Designing a minibinder against a carrier domain-containing protein from Alphaproteobacteria

Target sequence: MTNEDIMTLIAQETGIAPEKLHPEATLTTLDISSIDLVSVLFEIEDRYGVEIQPEDIPPDSTLQQLIDRIAASAKA

Starting binder: PPNETEAERERRVLARAERAAVLIEIFRPGLGSLSYREIIEELRARLEQVRRAPDAHSPRGRDAALTYEFLIGIYERKAQ

Predicted starting complex, target first:
Amino acid sequence: MTNEDIMTLIAQETGIAPEKLHPEATLTTLDISSIDLVSVLFEIEDRYGVEIQPEDIPPDSTLQQLIDRIAASAKA
Amino acid sequence: PPNETEAERERRVLARAERAAVLIEIFRPGLGSLSYREIIEELRARLEQVRRAPDAHSPRGRDAALTYEFLIGIYERKAQ
């Protein structure tokens, strides 16, 4: 899966317009709810078989850091 | 998986719900400080969305519903 695929999924699950999903913004700055984040991770697991551990997502993560961790975890 | 037993499925889905609860708690203080009751209300809304979805009876839909059911149970215990 590509970083663009992951970004598209995040936009779909959160309802945030893709042009507002700046890679350097923190998750809290983007106003992503914790339950929306859970929904993103559920969808990633379902589509790609990737299991993200909570300790891999620090509270101060940027969107790019989240995407990178998801992409790195795709090696199953 | 084709050979997964029901017990194995429930264990897998429970583990998924437990990971989700940890994630929610990591972000809860920084994302509006939702009360346990508010989290339960949102989780119930998400469960209803999954139950209404066209794929609700698929394996994915059934796993999603069970995940939210377990997660609600986790937060009900926290709220006691």

Every structure and binding outcome described here is a computational prediction, not a measurement.

1. How does L23I affect binding to the target? Predicted binding improves, and this design becomes the running best. On the binder's first helix, Leu23 rests against target Leu37, Val38, Leu41 and Pro54. Isoleucine keeps these partners and adds target Ile57, so its shape may suit this hydrophobic patch better.

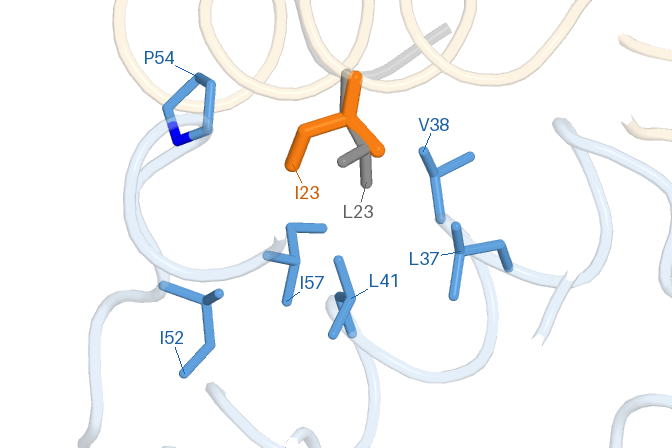
L23I among target Leu37, Val38, Leu41, Pro54 and Ile57, with the old side chain gray, the new one orange and target residues blue. These views use one predicted model apiece and draw its polar contacts as dashes; the text follows the consensus of the predictions, so the two can differ.

2. Should I expect R19Q to boost binding? No, expect a decline. Binder Arg19 forms salt bridges with target Glu45 and Glu51, whereas neutral glutamine only grazes the surface. The lost charge pairing probably hurts in this setting, and the replacement is dropped.

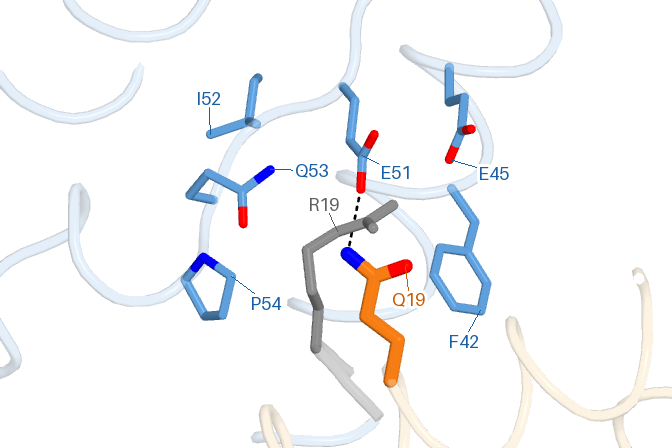
R19Q near target Glu45, Glu51 and Pro54.

3. Would R46E/L71A count as affinity-maturing? No, the pair erodes predicted affinity and is discarded. On the binder's second helix, Arg46 pairs with target Asp36 and hydrogen-bonds to target Ser39; glutamate loses both links and brings like charges together. On the third helix, alanine gives up Leu71's contact with target Phe42. Either replacement could be responsible.

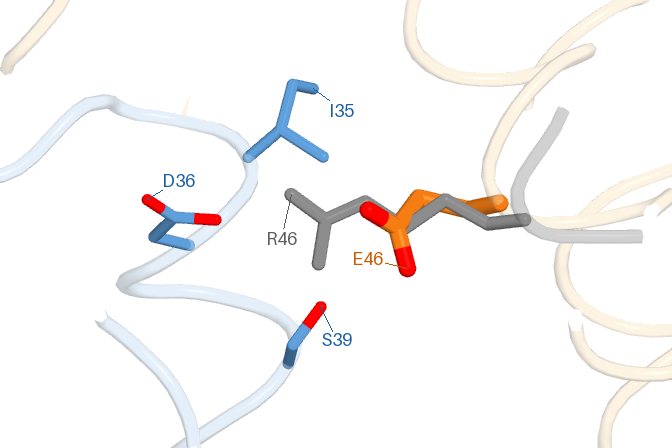
R46E beside target Ile35, Asp36 and Ser39.

4. What does I39V do to binding? Modelled binding is essentially unaltered, so the running best stands. The shorter valine on the binder's second helix nearly loses touch with target Ile35, suggesting that this contact contributes little.

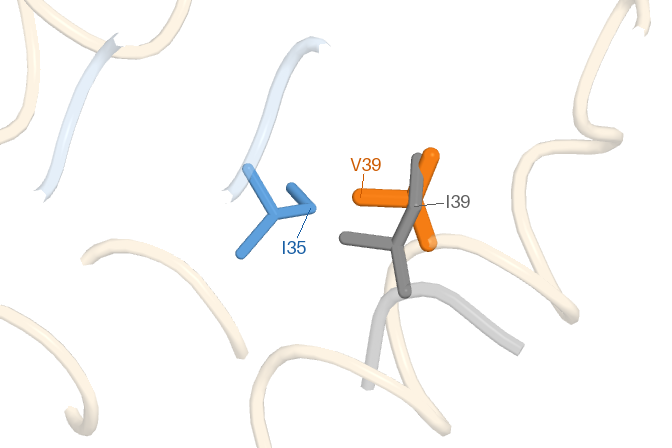
I39V next to target Ile35.

5. Is G30A likely to boost binding? No, expect little change. At the end of the binder's first helix, glycine and alanine both merely brush target Thr28, so the added methyl group appears to offer nothing. Glycine stays.

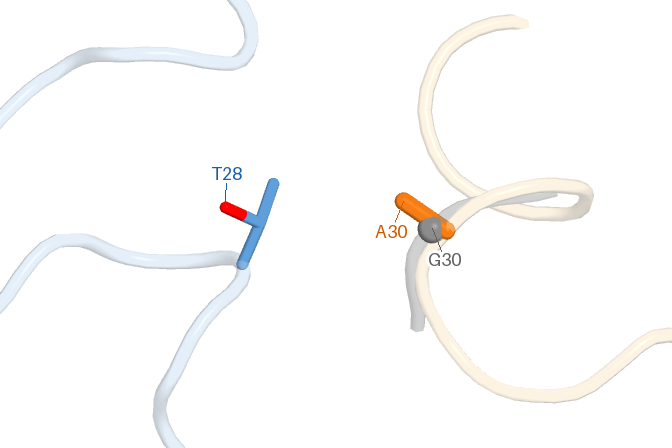
G30A next to target Thr28.

6. Would L31R/R46N mature affinity? No, predicted affinity stays about flat, and neither is kept. Arginine in the binder's loop loses Leu31's contacts with target Thr28, Ile32, Ser33 and Ser34. Binder Asn46 retains the hydrogen bond to target Ser39 without the salt bridge to target Asp36, hinting that the bridge is dispensable.

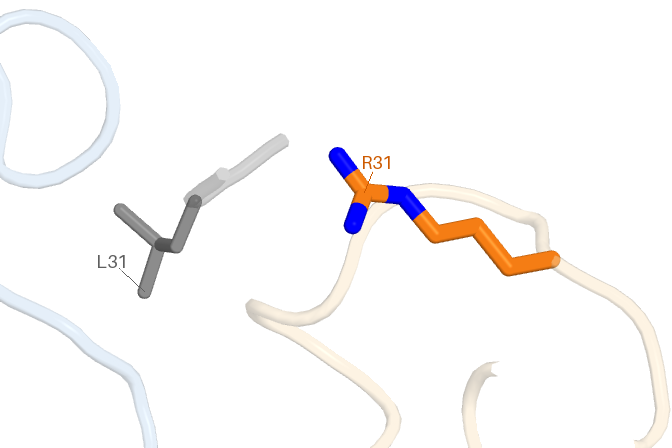
L31R, with the old binder laid onto the new pose and no target residue near enough to draw.

7. How does binding respond to L31K/L71F? It is predicted to suffer, and the pair is dropped. Binder Lys31 loses leucine's loop contacts and only skims target Asp31, while binder Phe71 reaches target Val38 as well as Phe42. Losing those loop contacts is tolerated in round 6, so the contacts leave this decline unexplained.

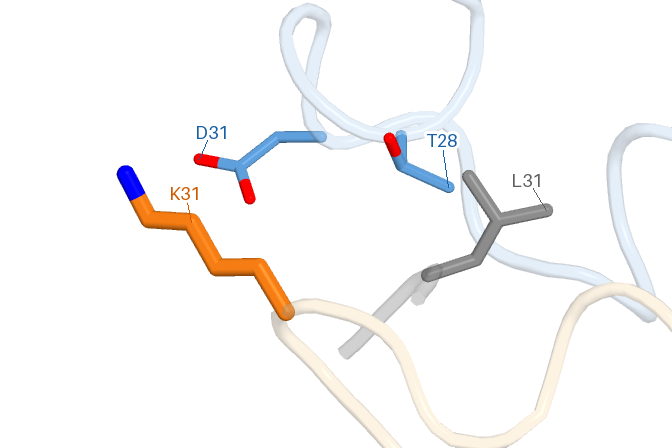
L31K near target Thr28 and Asp31, with the old binder laid onto the new pose.

8. Should I expect a boost from R19Q/A20G/I26H/E42Q? Yes, a boost is predicted, and all four enter the running best. Where binder Ile26 leans on target Pro59, histidine hydrogen-bonds to the target backbone at Pro54 and Ile57 and lies against Pro54 and Glu55. Binder Gln19 again loses its salt bridges, Gly20 has little of alanine's contact with target Val38 and Phe42, and Gln42 stays on target Ile35. The histidine's new bonds plausibly outweigh the losses, though no variant isolates them.

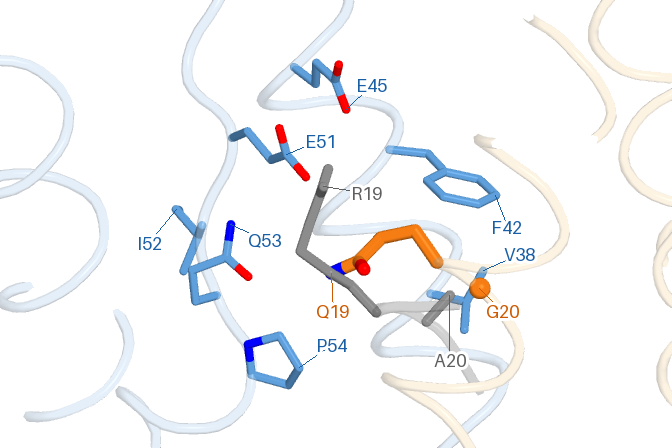
R19Q/A20G near target Val38, Phe42, Glu45 and Glu51.

9. Is L31Y/Y68W an affinity-maturing change? No, computed affinity stays roughly level, and the running best is retained. Binder Tyr31 gains a hydrogen bond to the backbone of target Ile32. On the third helix, Trp68 trades tyrosine's hydrogen bond to target Ser39 for nonpolar contact with target Ile35 and Val38. Gains and losses may cancel.

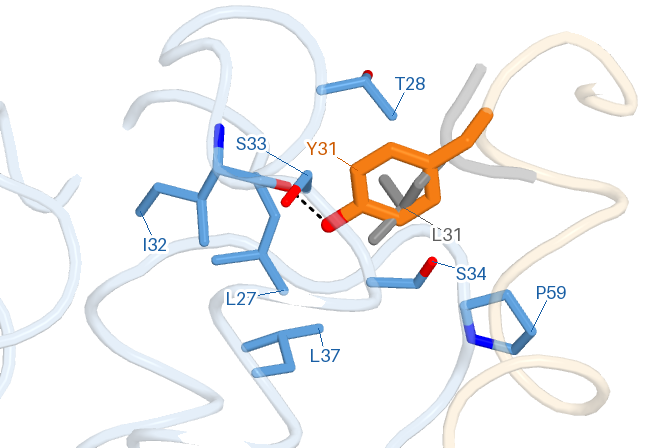
L31Y among target Leu27, Thr28, Ile32 and Ser33.

10. What effect does I23V/G30E have? Predicted binding suffers, so neither is carried forward. The smaller binder Val23 no longer reaches target Leu37. Binder Glu30 meets target Pro59 but loses the backbone hydrogen bond that Gly30 now makes to target Thr28. Either loss could account for the decline.

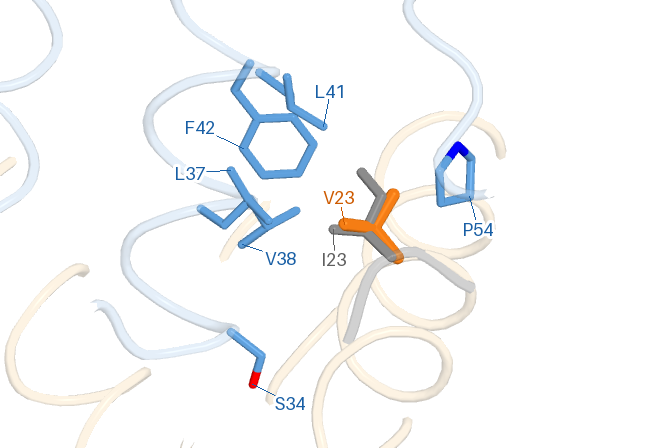
I23V facing target Leu37, Val38, Leu41 and Pro54.

11. Should R28I/I39L/Q42R/Y68L boost binding? No, expect a steep decline; the set is discarded. Binder Leu68 loses tyrosine's hydrogen bond to target Ser39 and, unlike tryptophan, finds no lasting contact in exchange. Binder position 28 still only grazes target Ser34, while Leu39 and Arg42 sit against target Ile35. Binder Arg16 also loses its bridge to target Glu45, and binder Thr67 leaves target Phe42. Position 68 is a reasonable suspect, but an unproven one.

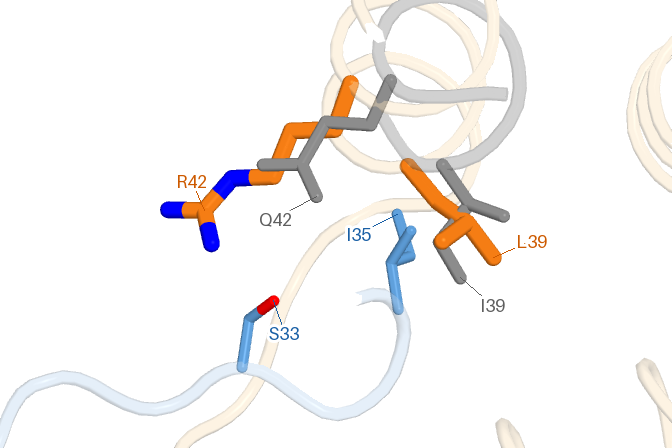
Q42R/I39L beside target Ser33 and Ile35.

12. Would R16L/Y68W be considered affinity-maturing? No, it erodes modelled affinity and is not kept. Arg16, on the binder's first helix, bridges to target Glu45 and Asp46 and hydrogen-bonds to the backbone of target Phe42. Leucine preserves only the nonpolar contact with that phenylalanine. Binder Trp68 lies against target Val38, Ser39 and Phe42 and is tolerated in round 9, so losing arginine seems the likelier cause.

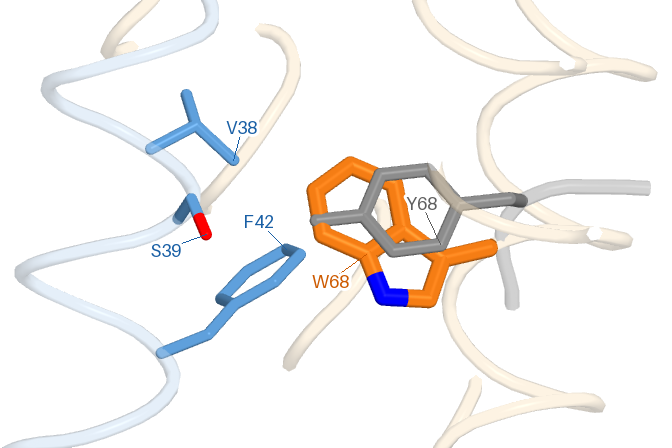
Y68W against target Val38, Ser39 and Phe42.

13. How does R16Y/I23A/F27Y/R46E change binding? Predicted binding suffers badly, and the running best stands. In the binder, Tyr16 loses arginine's salt bridges, Ala23 withdraws from target Leu37, Val38 and Leu41, and Glu46 sits near the like charges of target Glu13 and Asp36. Binder Tyr27 bonds to the target backbone at Pro54 and Ile57, but binder His26 loses those same bonds. Several penalties probably add up.

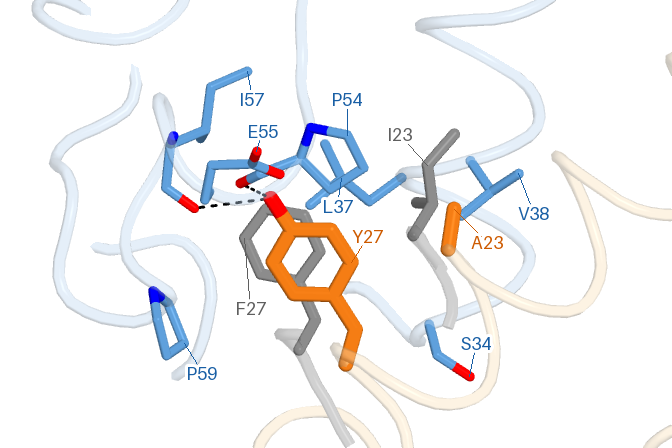
F27Y/I23A near target Leu37, Val38, Pro54 and Ile57.

14. Can I expect V22I/F27M/R46Y/Y68I to boost binding? No, expect a large decline, so none is adopted. Binder Tyr46 and Ile68 both lose hydrogen bonds to target Ser39, and Ile68 has no stable partner left. Binder Met27 keeps the ring's former contacts except target Ser34, while Ile22 settles against target Pro54. Abandoning the bonds to the serine may matter most, although the replacements cannot be separated.

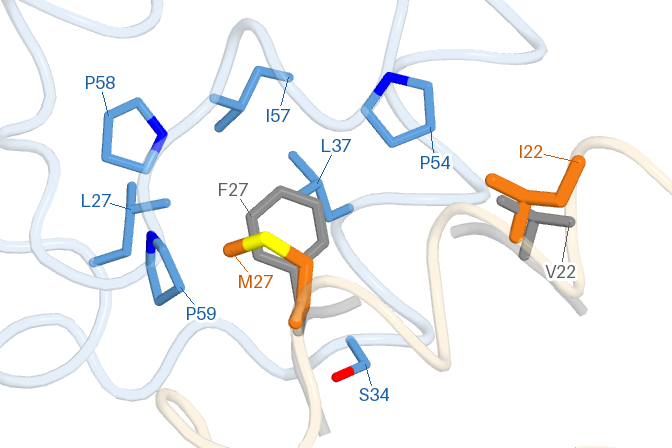
F27M/V22I near target Ser34, Leu37, Pro54, Ile57 and Pro59.

15. Does V22R/A64L mature affinity? Yes, predicted affinity rises, and both join the running best. Binder Arg22, like valine, only brushes target Pro54. On the third helix, Leu64 just reaches target Phe42, where alanine has no lasting contact, and binder Tyr68 gains contact with target Val38. These small shifts do not clearly explain the gain.

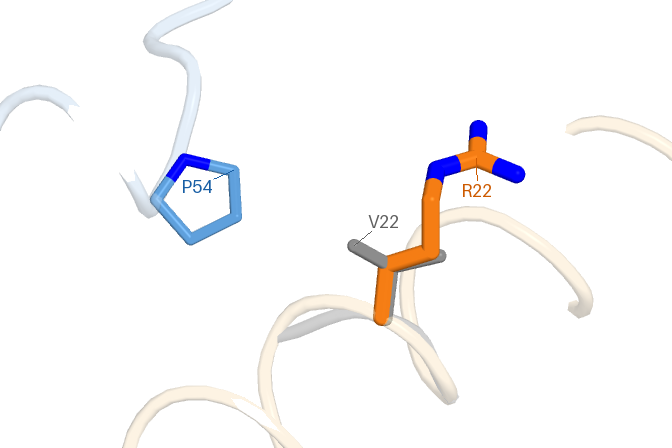
V22R near target Pro54.

16. What does R22G do to binding? Computed binding suffers, so arginine stays. Glycine loses only a glancing contact with target Pro54, which hardly explains the result. Its flexibility may instead destabilise the binder's first helix, which already carries Gly20.

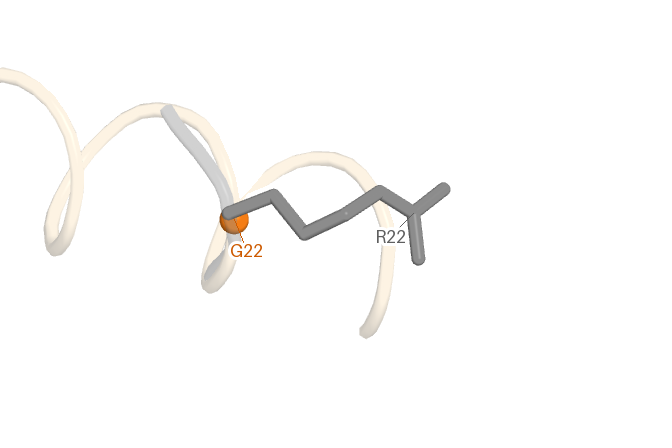
R22G, with no target residue near enough to draw.

17. Should I expect H26L/L31I/L34F/R46E to boost binding? No, expect a sharp decline; the set is rejected. Binder Leu26 cannot make histidine's hydrogen bonds to the target backbone. Binder Glu46 loses arginine's links to target Glu13 and Ser39 and approaches the negative target Asp36, while binder Tyr68 also lets go of that serine. In the binder's loop, Ile31 shifts to target Ser33 and Phe34 finds no partner. The missing polar bonds and charge repulsion are plausible causes.

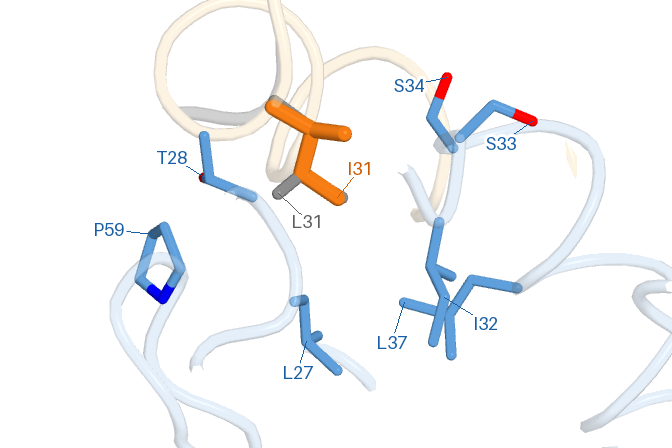
L31I among target Leu27, Thr28 and Ser33.

18. Would H26E/L64W count as affinity-maturing? No, it greatly erodes predicted affinity and is dropped. Binder Glu26 still touches target Pro54, but a charged carboxylate cannot donate histidine's hydrogen bonds. Binder Trp64 lies against target Phe42 and Asp46, while binder Arg16 loses its bonds to target Glu45 and the Phe42 backbone, perhaps through crowding. Both replacements may contribute.

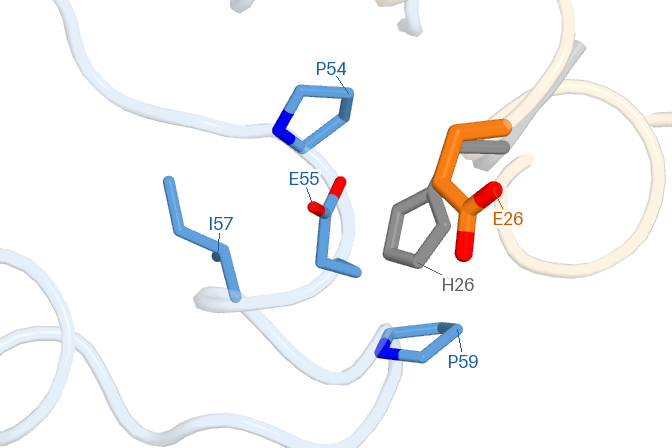
H26E beside target Pro54, Glu55, Ile57 and Pro59.

The best design overall comes from round 15. It carries R19Q/A20G/V22R/L23I/I26H/E42Q/A64L, has a confidently modelled interface, and is predicted to bind far better than the starting binder.

Final binder: PPNETEAERERRVLARAEQGARIIEHFRPGLGSLSYREIIEQLRARLEQVRRAPDAHSPRGRDLALTYEFLIGIYERKAQ

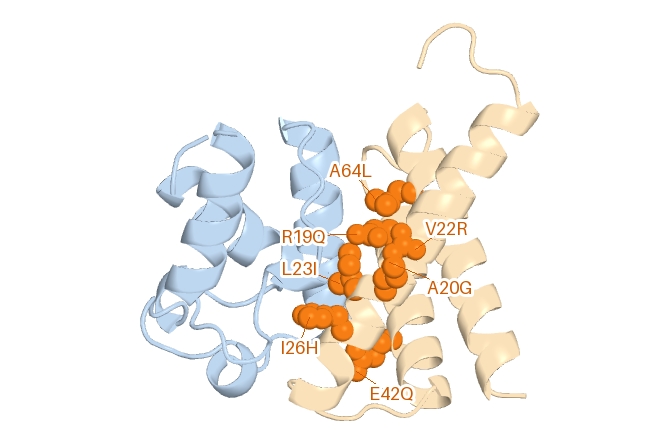
The whole final complex, with the target pale blue, the binder pale orange and side chains that differ from the start as orange spheres.

What does this target want from a binder? The predictions favor a hydrophobic centre, with binder Ile23 and Phe27 covering target Leu37, Val38, Leu41, Pro54, Ile57 and Pro59. Isoleucine over leucine at position 23 is the only gain traced to a single replacement. Around that centre they favor hydrogen-bond donors: binder His26 for the target backbone at Pro54 and Ile57, and binder Arg46 and Tyr68 for target Ser39, though Asn46 and Trp68 are each tolerated in one pairing. Positive side chains at binder positions 16 and 60 complement target Glu43, Glu45 and Asp46.

The predictions disfavor glycine at binder position 22, and R19Q on its own. Judging from combined replacements, they also argue against smaller side chains at binder position 23, negative charge at 46, aliphatic residues at 68, and giving up the hydrogen-bond donor at 26 or the arginine at 16.